The binder covered a largely helical surface of a MarR family transcriptional regulator from a Candidatus Bathyarchaeota archaeon, a stretch of aromatic and aliphatic side chains bordered by charged and polar ones. It was a 63-residue minibinder that met this surface mainly with its second and third helices. All structures and outcomes here were computed rather than measured, with each edit's effect inferred from a prediction of the interface.

Target sequence: MARISVFKGRDARLNKAIFWILAKQGSLTIYDLWRKLRTQRDFAYIPYNTVNRRVRALEEKGYIEKSGERKTKTGFSVKLYQLSARAYLALLLDRINLDDFIEKAPHDSIIAAISAIIFSG

Starting binder, the initial lead: EPEEISEEEAEERAEDFLRRVRGTELGRELSIIREGLRRRRDSFSDEEFIELFALIAAMAYLQ

Structure prediction before any mutation:
């Protein structure tokens, strides 16, 4: 069961794929992101506009932000996008197995983890 | 009051633990998240940054 709302529902797989591509690459244009998504079997036929709308939605929720611009070969300026700090926190929290962490972690580690989660918001 | 570790020490501890889980999917993912948090360092206070890296180390330790 998904723990973080951005990774729940029908858009969960696409959101997570976008997050991981940006996490690995740093910053990308929507076009470059779309091309990388199409290299994945699950998104081989994903339309460009679907990716564009998803990025805009994630930007509206504060997970993706503009990070700059670059010029194309023809001299047009295109926007670069990156994960916000909130998105990296969401990725980290999505990877926590709370049952394992609570049962196996030393007390100091548990307190540090809970403190980081609570006070990051 | 307990002694606080420096940001540099927290990063070293996270890297040490991540090196131990190198090759696993979790270890690779935690490495990517660690690098991303470092790129976004100025979005966090010193305390927040240290605690996030301690969390990464704890997750790697439990691996």

The first design carried Leu37Met, in the binder's helix 2, and was expected to enhance affinity greatly. Both side chains lay against the target's Tyr88, but the surroundings changed. The binder's Arg40 and Ser43 gained hydrogen bonds to the target's Gln82, and its Phe44 reached Tyr88. Its Arg39 lost a hydrogen bond to Tyr88, and its Met59 left the target's Leu92 and Arg95. Flexible, unbranched methionine may have let the helix settle better around the tyrosine. This design became the current lead.

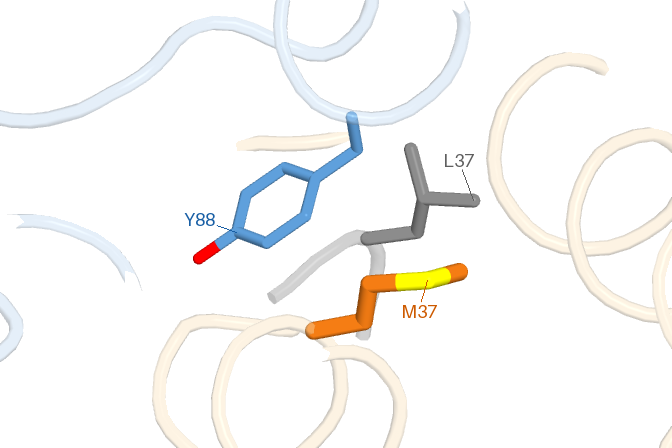
Leu37Met beside the target's Tyr88, with the old side chain gray, the new one orange and target residues blue. These views use one predicted model apiece and draw its polar contacts as dashes; the text follows the consensus of the predictions, so the two can differ.

Glu29Gln, also in helix 2, was predicted to be deleterious. Glutamine still rested on the target's Trp20 and Arg95, but the salt bridge to Arg95 became a hydrogen bond. As the two side chains are similar in shape, the lost charge was the likely cause.

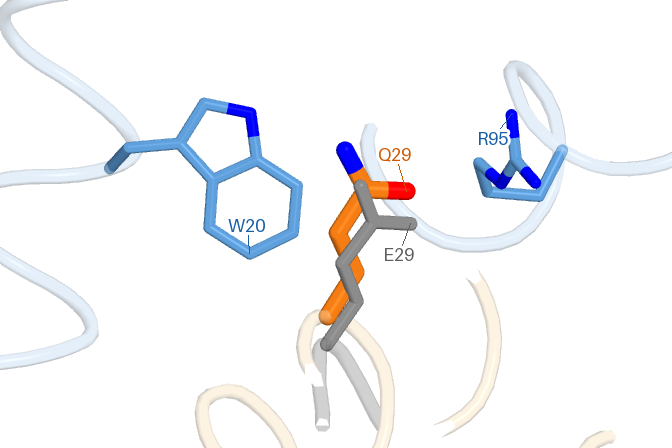
Glu29Gln with the target's Trp20 and Arg95.

In helix 3, Glu51Asp was predicted to be neutral. The shorter acid kept contact with the target's Ala116 and gave up Ser115, which apparently mattered little.

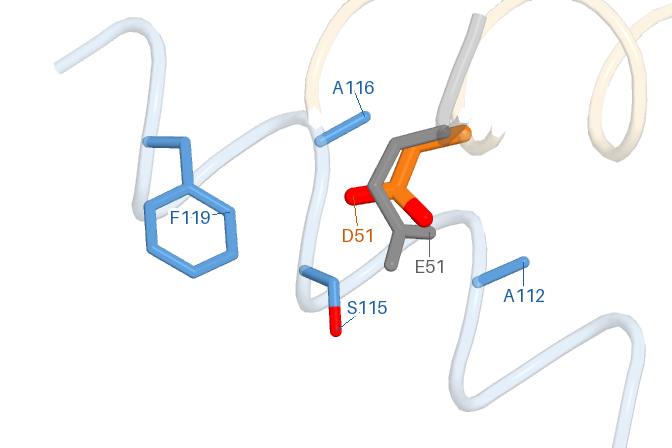
Glu51Asp near the target's Ala112, Ser115, Ala116 and Phe119.

Ala58Ser, further along that helix, was expected to leave affinity about the same. Alanine had touched the target's Phe101 and Ser109; serine stayed on Phe101 and hydrogen-bonded to Ser109. A small hydroxyl seemed to fit without adding much.

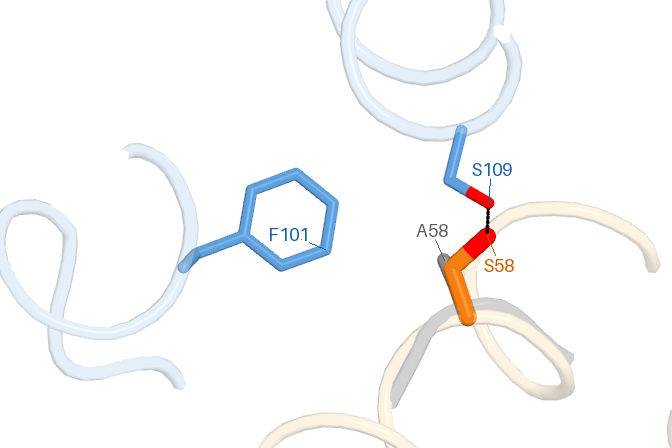
Ala58Ser with the target's Phe101 and Ser109.

Phe44Ser+Met59Ala was predicted to be strongly deleterious, and no reliable bound arrangement emerged. In the current lead, Phe44 extended from the loop between helices 2 and 3 onto the target's Ala85 and Tyr88, while Met59 in helix 3 met the target's Ile96. Both edits removed hydrophobic bulk, and either could have been responsible.

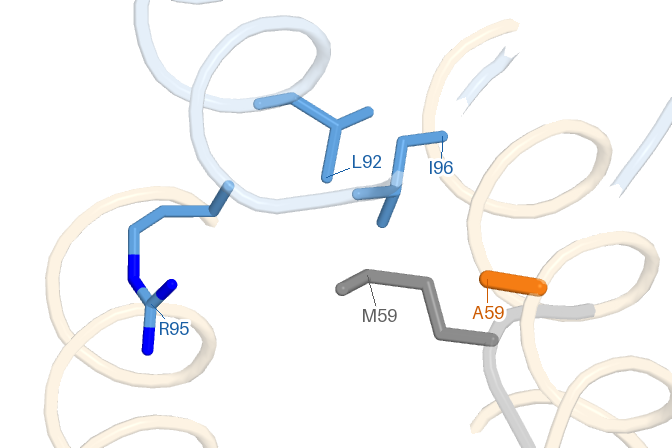
Met59Ala near the target's Leu92, Arg95 and Ile96.

With Glu29Tyr, affinity was expected to fall sharply, and the binder could not be placed with confidence. Like glutamine, tyrosine could not form a salt bridge with the target's Arg95, and its ring may also have crowded the target's Trp20.

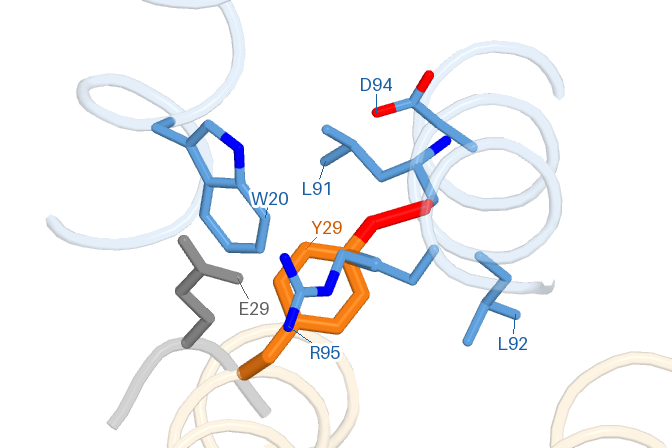
Glu29Tyr near the target's Trp20, Leu91, Leu92, Asp94 and Arg95.

Met37Phe+Arg40Gln was predicted to be highly deleterious and left the binding mode uncertain. Met37 had lain on the target's Tyr88. Arg40, a turn further along helix 2, had packed against and hydrogen-bonded to the target's Gln82 and Tyr88, and also bonded to the backbone of its Leu83. A rigid ring at 37 or lost bonds at 40 could explain the result, but the two were not separated.

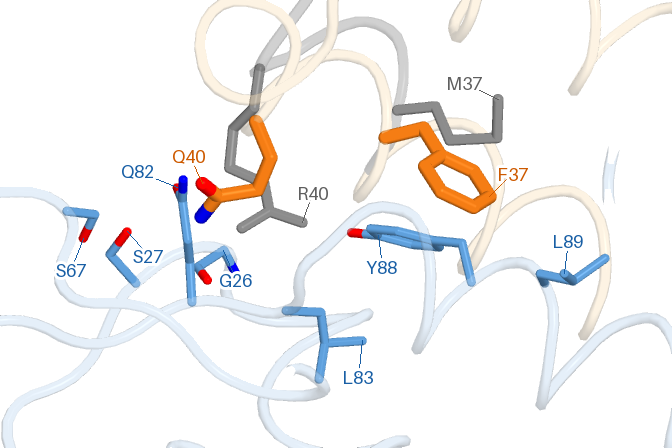
Met37Phe+Arg40Gln laid onto the earlier design's pose, near the target's Gln82, Leu83 and Tyr88.

Arg40Pro was expected to reduce affinity severely, with no dependable model of the complex. Proline could not reproduce the arginine's hydrogen bonds. It also lacks a backbone amide hydrogen, so distortion of helix 2 was a plausible cause.

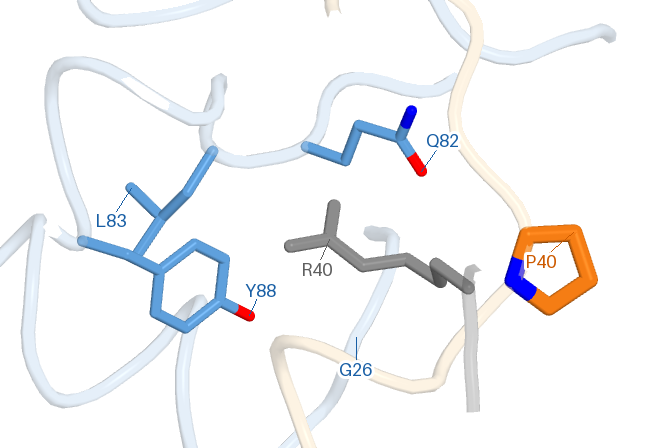
Arg40Pro laid onto the earlier design's pose, near the target's Gly26, Gln82, Leu83 and Tyr88.

Phe49Tyr, in helix 3, was predicted to be beneficial. Neither ring touched the target consistently, so the contacts did not explain the gain. The added hydroxyl may have acted within the binder itself. The edit joined Leu37Met in the current lead.

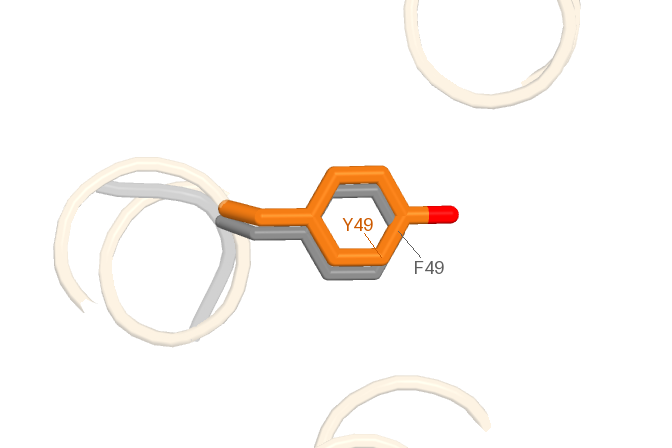
Phe49Tyr, with no target residue close enough to be drawn.

Near the end of helix 3, Tyr61Trp was predicted to be neutral. Both rings rested on the target's Ala105 and Pro106, suggesting that this loop accepted a larger aromatic but had little more to offer it.

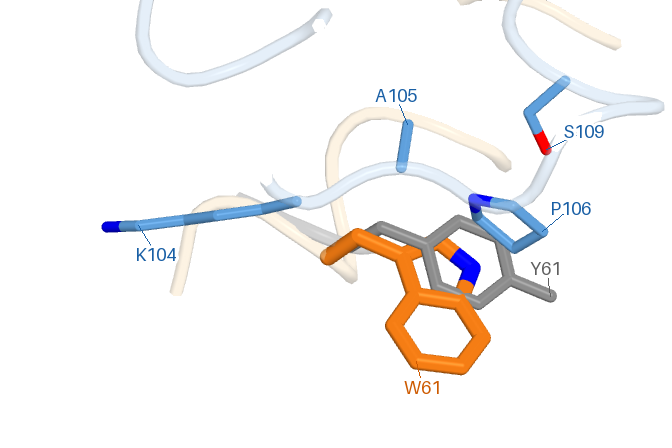
Tyr61Trp with the target's Lys104, Ala105, Pro106 and Ser109.

For Ala58His, the prediction was a large drop in affinity. Histidine hydrogen-bonded to the target's Ser109 and pressed against Ser109 and Ala112, but lost the contact that alanine had with Phe101. Since serine had been tolerated here, the ring was probably too large for the space.

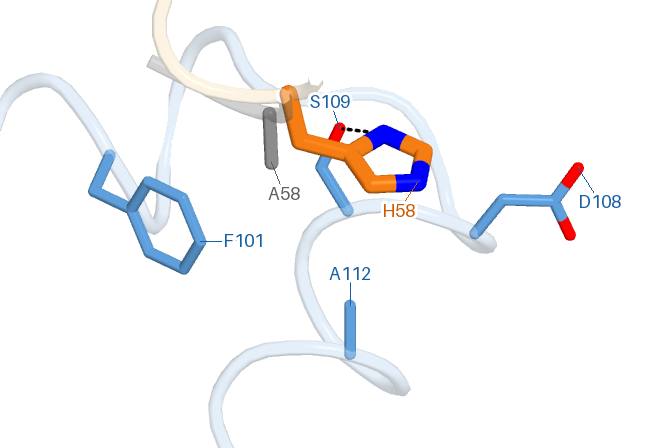
Ala58His among the target's Phe101, Asp108, Ser109 and Ala112.

Shortening a helix 2 side chain with Ile33Val was predicted to be deleterious. Isoleucine had spanned the target's Trp20, Tyr88, Leu91 and Leu92, whereas valine no longer reached Tyr88. Elsewhere, the binder's Leu52 left the target's Ala85, while its Glu48 and Met59 picked up the target's Phe119 and Arg95, respectively. These additions apparently did not make up for a less well filled hydrophobic patch.

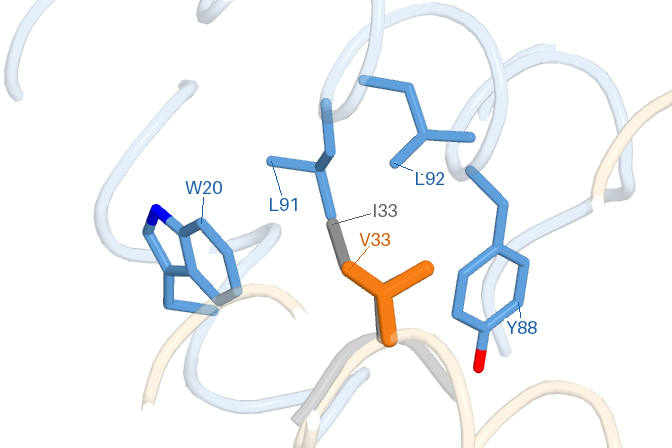
Ile33Val with the target's Trp20, Tyr88, Leu91 and Leu92.

Leu52Ile, in helix 3, was expected to reduce affinity. Leucine had sat against the target's Ala85, Tyr88 and Leu89, but isoleucine only grazed Ala85 and Leu92. The binder's Ser43 also lost its hydrogen bond to the target's Gln82, although its Ala58 gained contact with the target's Ser109. The isomers are equal in size, so branching closer to the backbone probably spoiled the fit.

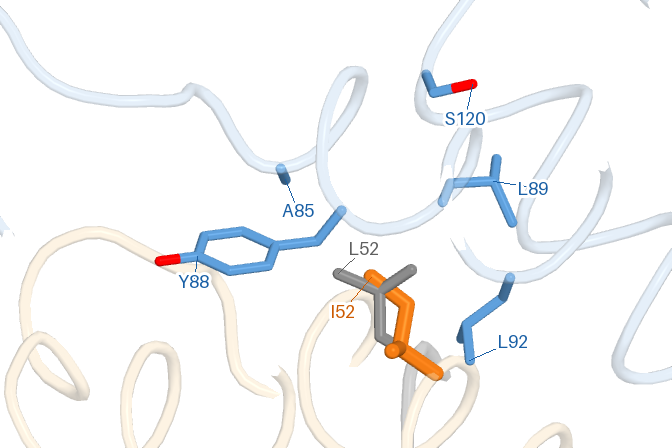
Leu52Ile near the target's Ala85, Tyr88, Leu89, Leu92 and Ser120.

One turn along, Leu55Tyr was predicted to be strongly deleterious and gave no trustworthy placement of the binder. Leucine had nestled among the target's Leu92, Ile96, Phe101 and Ala113. This nonpolar pocket likely had neither room for the ring nor a partner for its hydroxyl.

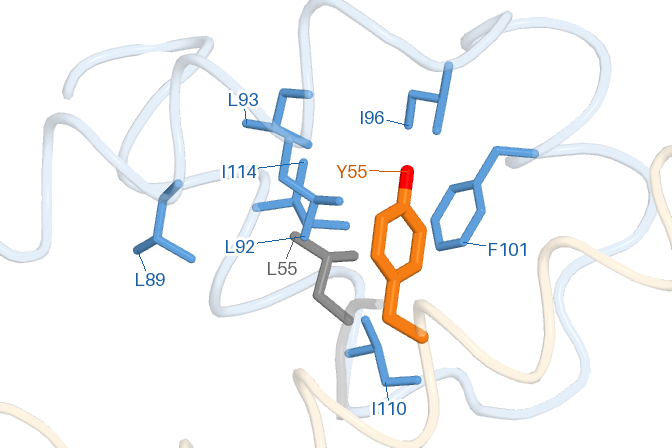
Leu55Tyr near the target's Leu89, Leu92, Leu93, Ile96 and Phe101.

Ile32Tyr+Arg39Leu, both in helix 2, was expected to reduce affinity greatly. Ile32 had covered the target's Trp20, Ala23 and Lys24, of which tyrosine retained only Lys24. Arg39 had hydrogen-bonded to the backbone of Ala23 and Lys24, whereas leucine made no lasting contact. The grip on this target helix seemed to loosen at both positions, though the share of each edit was unknown.

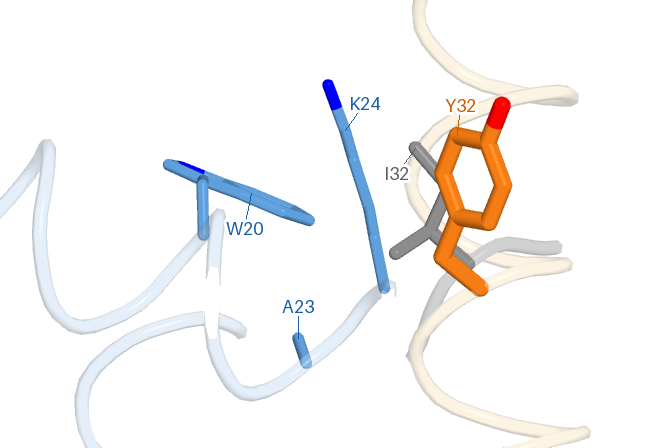
Ile32Tyr with the target's Trp20, Ala23 and Lys24.

The design with Ala57Gly, in helix 3, was expected to enhance affinity. Neither residue was in regular contact with the target, and glycine usually destabilizes helices, so the reason was unclear. A small adjustment in the binder's own packing was one possibility. The edit was carried into the current lead.

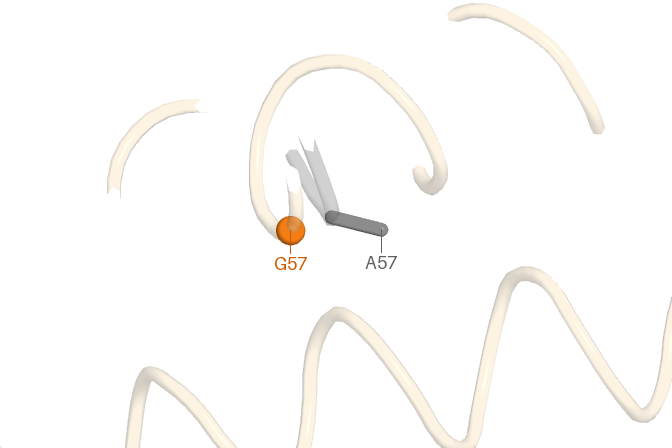
Ala57Gly, with no target residue near enough to be drawn.

Glu51Phe was predicted to be neutral. Glutamate had touched the target's Ala112 and Ala116 in the current lead, and the ring met Ala113 instead. Together with the aspartate result, this suggested that position 51 needed neither a particular size nor a charge.

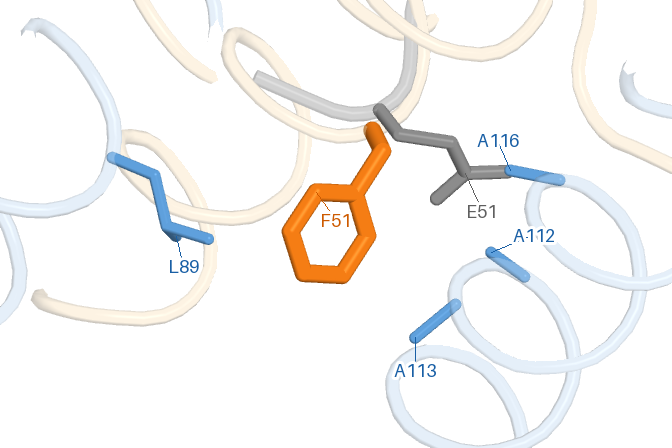
Glu51Phe near the target's Leu89, Ala112, Ala113 and Ala116.

Arg40Asn+Glu51Ala was predicted to be beneficial. Arg40 had by then been hydrogen-bonding to the target's Ser27 and Gln82, whereas asparagine simply leaned on Gln82. Ala51 lay against the target's Ser115 and Ala116, where glutamate had met Ala112 and Ala116. Elsewhere, Arg13 in the binder's helix 1 gained a salt bridge to the target's Asp108, and the binder's Arg39 and Glu48 reached the target's Gly26 and Phe119, respectively. The smaller side chains may have let the binder seat itself better, though neither edit could be credited alone. Arginine was evidently dispensable at 40 in this setting, and both edits entered the current lead.

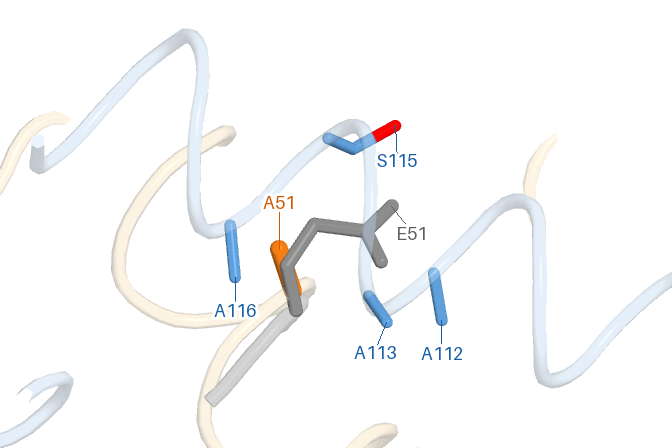
Glu51Ala with the target's Ala112, Ala113, Ser115 and Ala116.

Met37Leu+Phe44Leu was expected to reduce affinity. Leu37 still touched the target's Tyr88, but Leu44 kept only the target's Ala85, and the binder's Ile33 also lost Tyr88. Thinner packing around that tyrosine was a likely cause. The earlier gain from Leu37Met hinted that reversing it contributed, but the edits were not separated here.

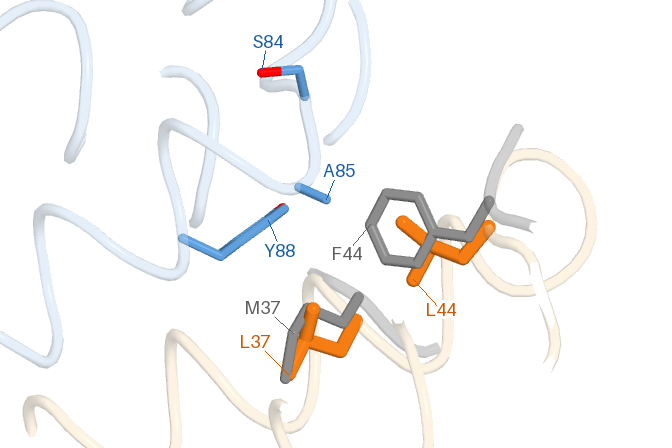
Met37Leu+Phe44Leu with the target's Ser84, Ala85 and Tyr88.

The best design overall combined Leu37Met, Arg40Asn, Phe49Tyr, Glu51Ala and Ala57Gly. Its interface was modelled with confidence, and its predicted affinity was far better than that of the starting binder.

Final binder: EPEEISEEEAEERAEDFLRRVRGTELGRELSIIREGMRRNRDSFSDEEYIALFALIGAMAYLQ

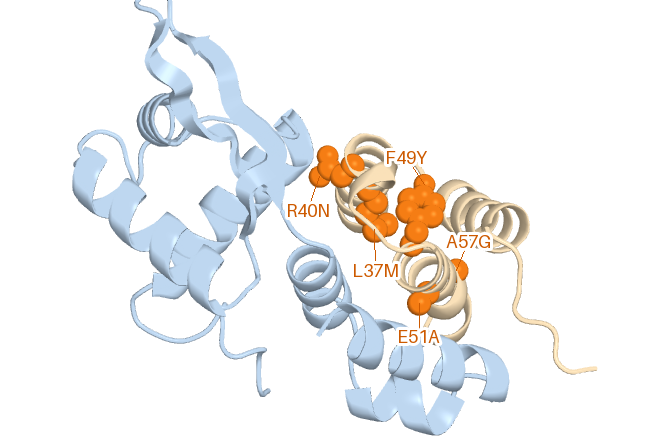
The whole final complex, with the target pale blue, the binder pale orange and side chains that differ from the start as orange spheres.

For this target, the predictions favored closely fitted hydrophobic side chains at the center of the interface. These were the binder's Ile33, Met37 and Leu52 around the target's Tyr88, and its Leu55 in the pocket lined by the target's Leu92, Ile96 and Phe101. They also favored an acid at binder position 29, opposite the target's Arg95, and a small residue at 58. The binder's Ile32, Arg39, Phe44 and Met59 looked worth keeping, although they were changed only in paired edits. Positions 51 and 61 were more tolerant, Asn40 with Ala51 was favored as a pair, and Tyr49 and Gly57 helped without steady target contacts. The changes to avoid, by these predictions, were losing the charge at 29, shortening 33, moving the branch at 52, placing proline at 40 and putting a bulky ring at 29, 55 or 58.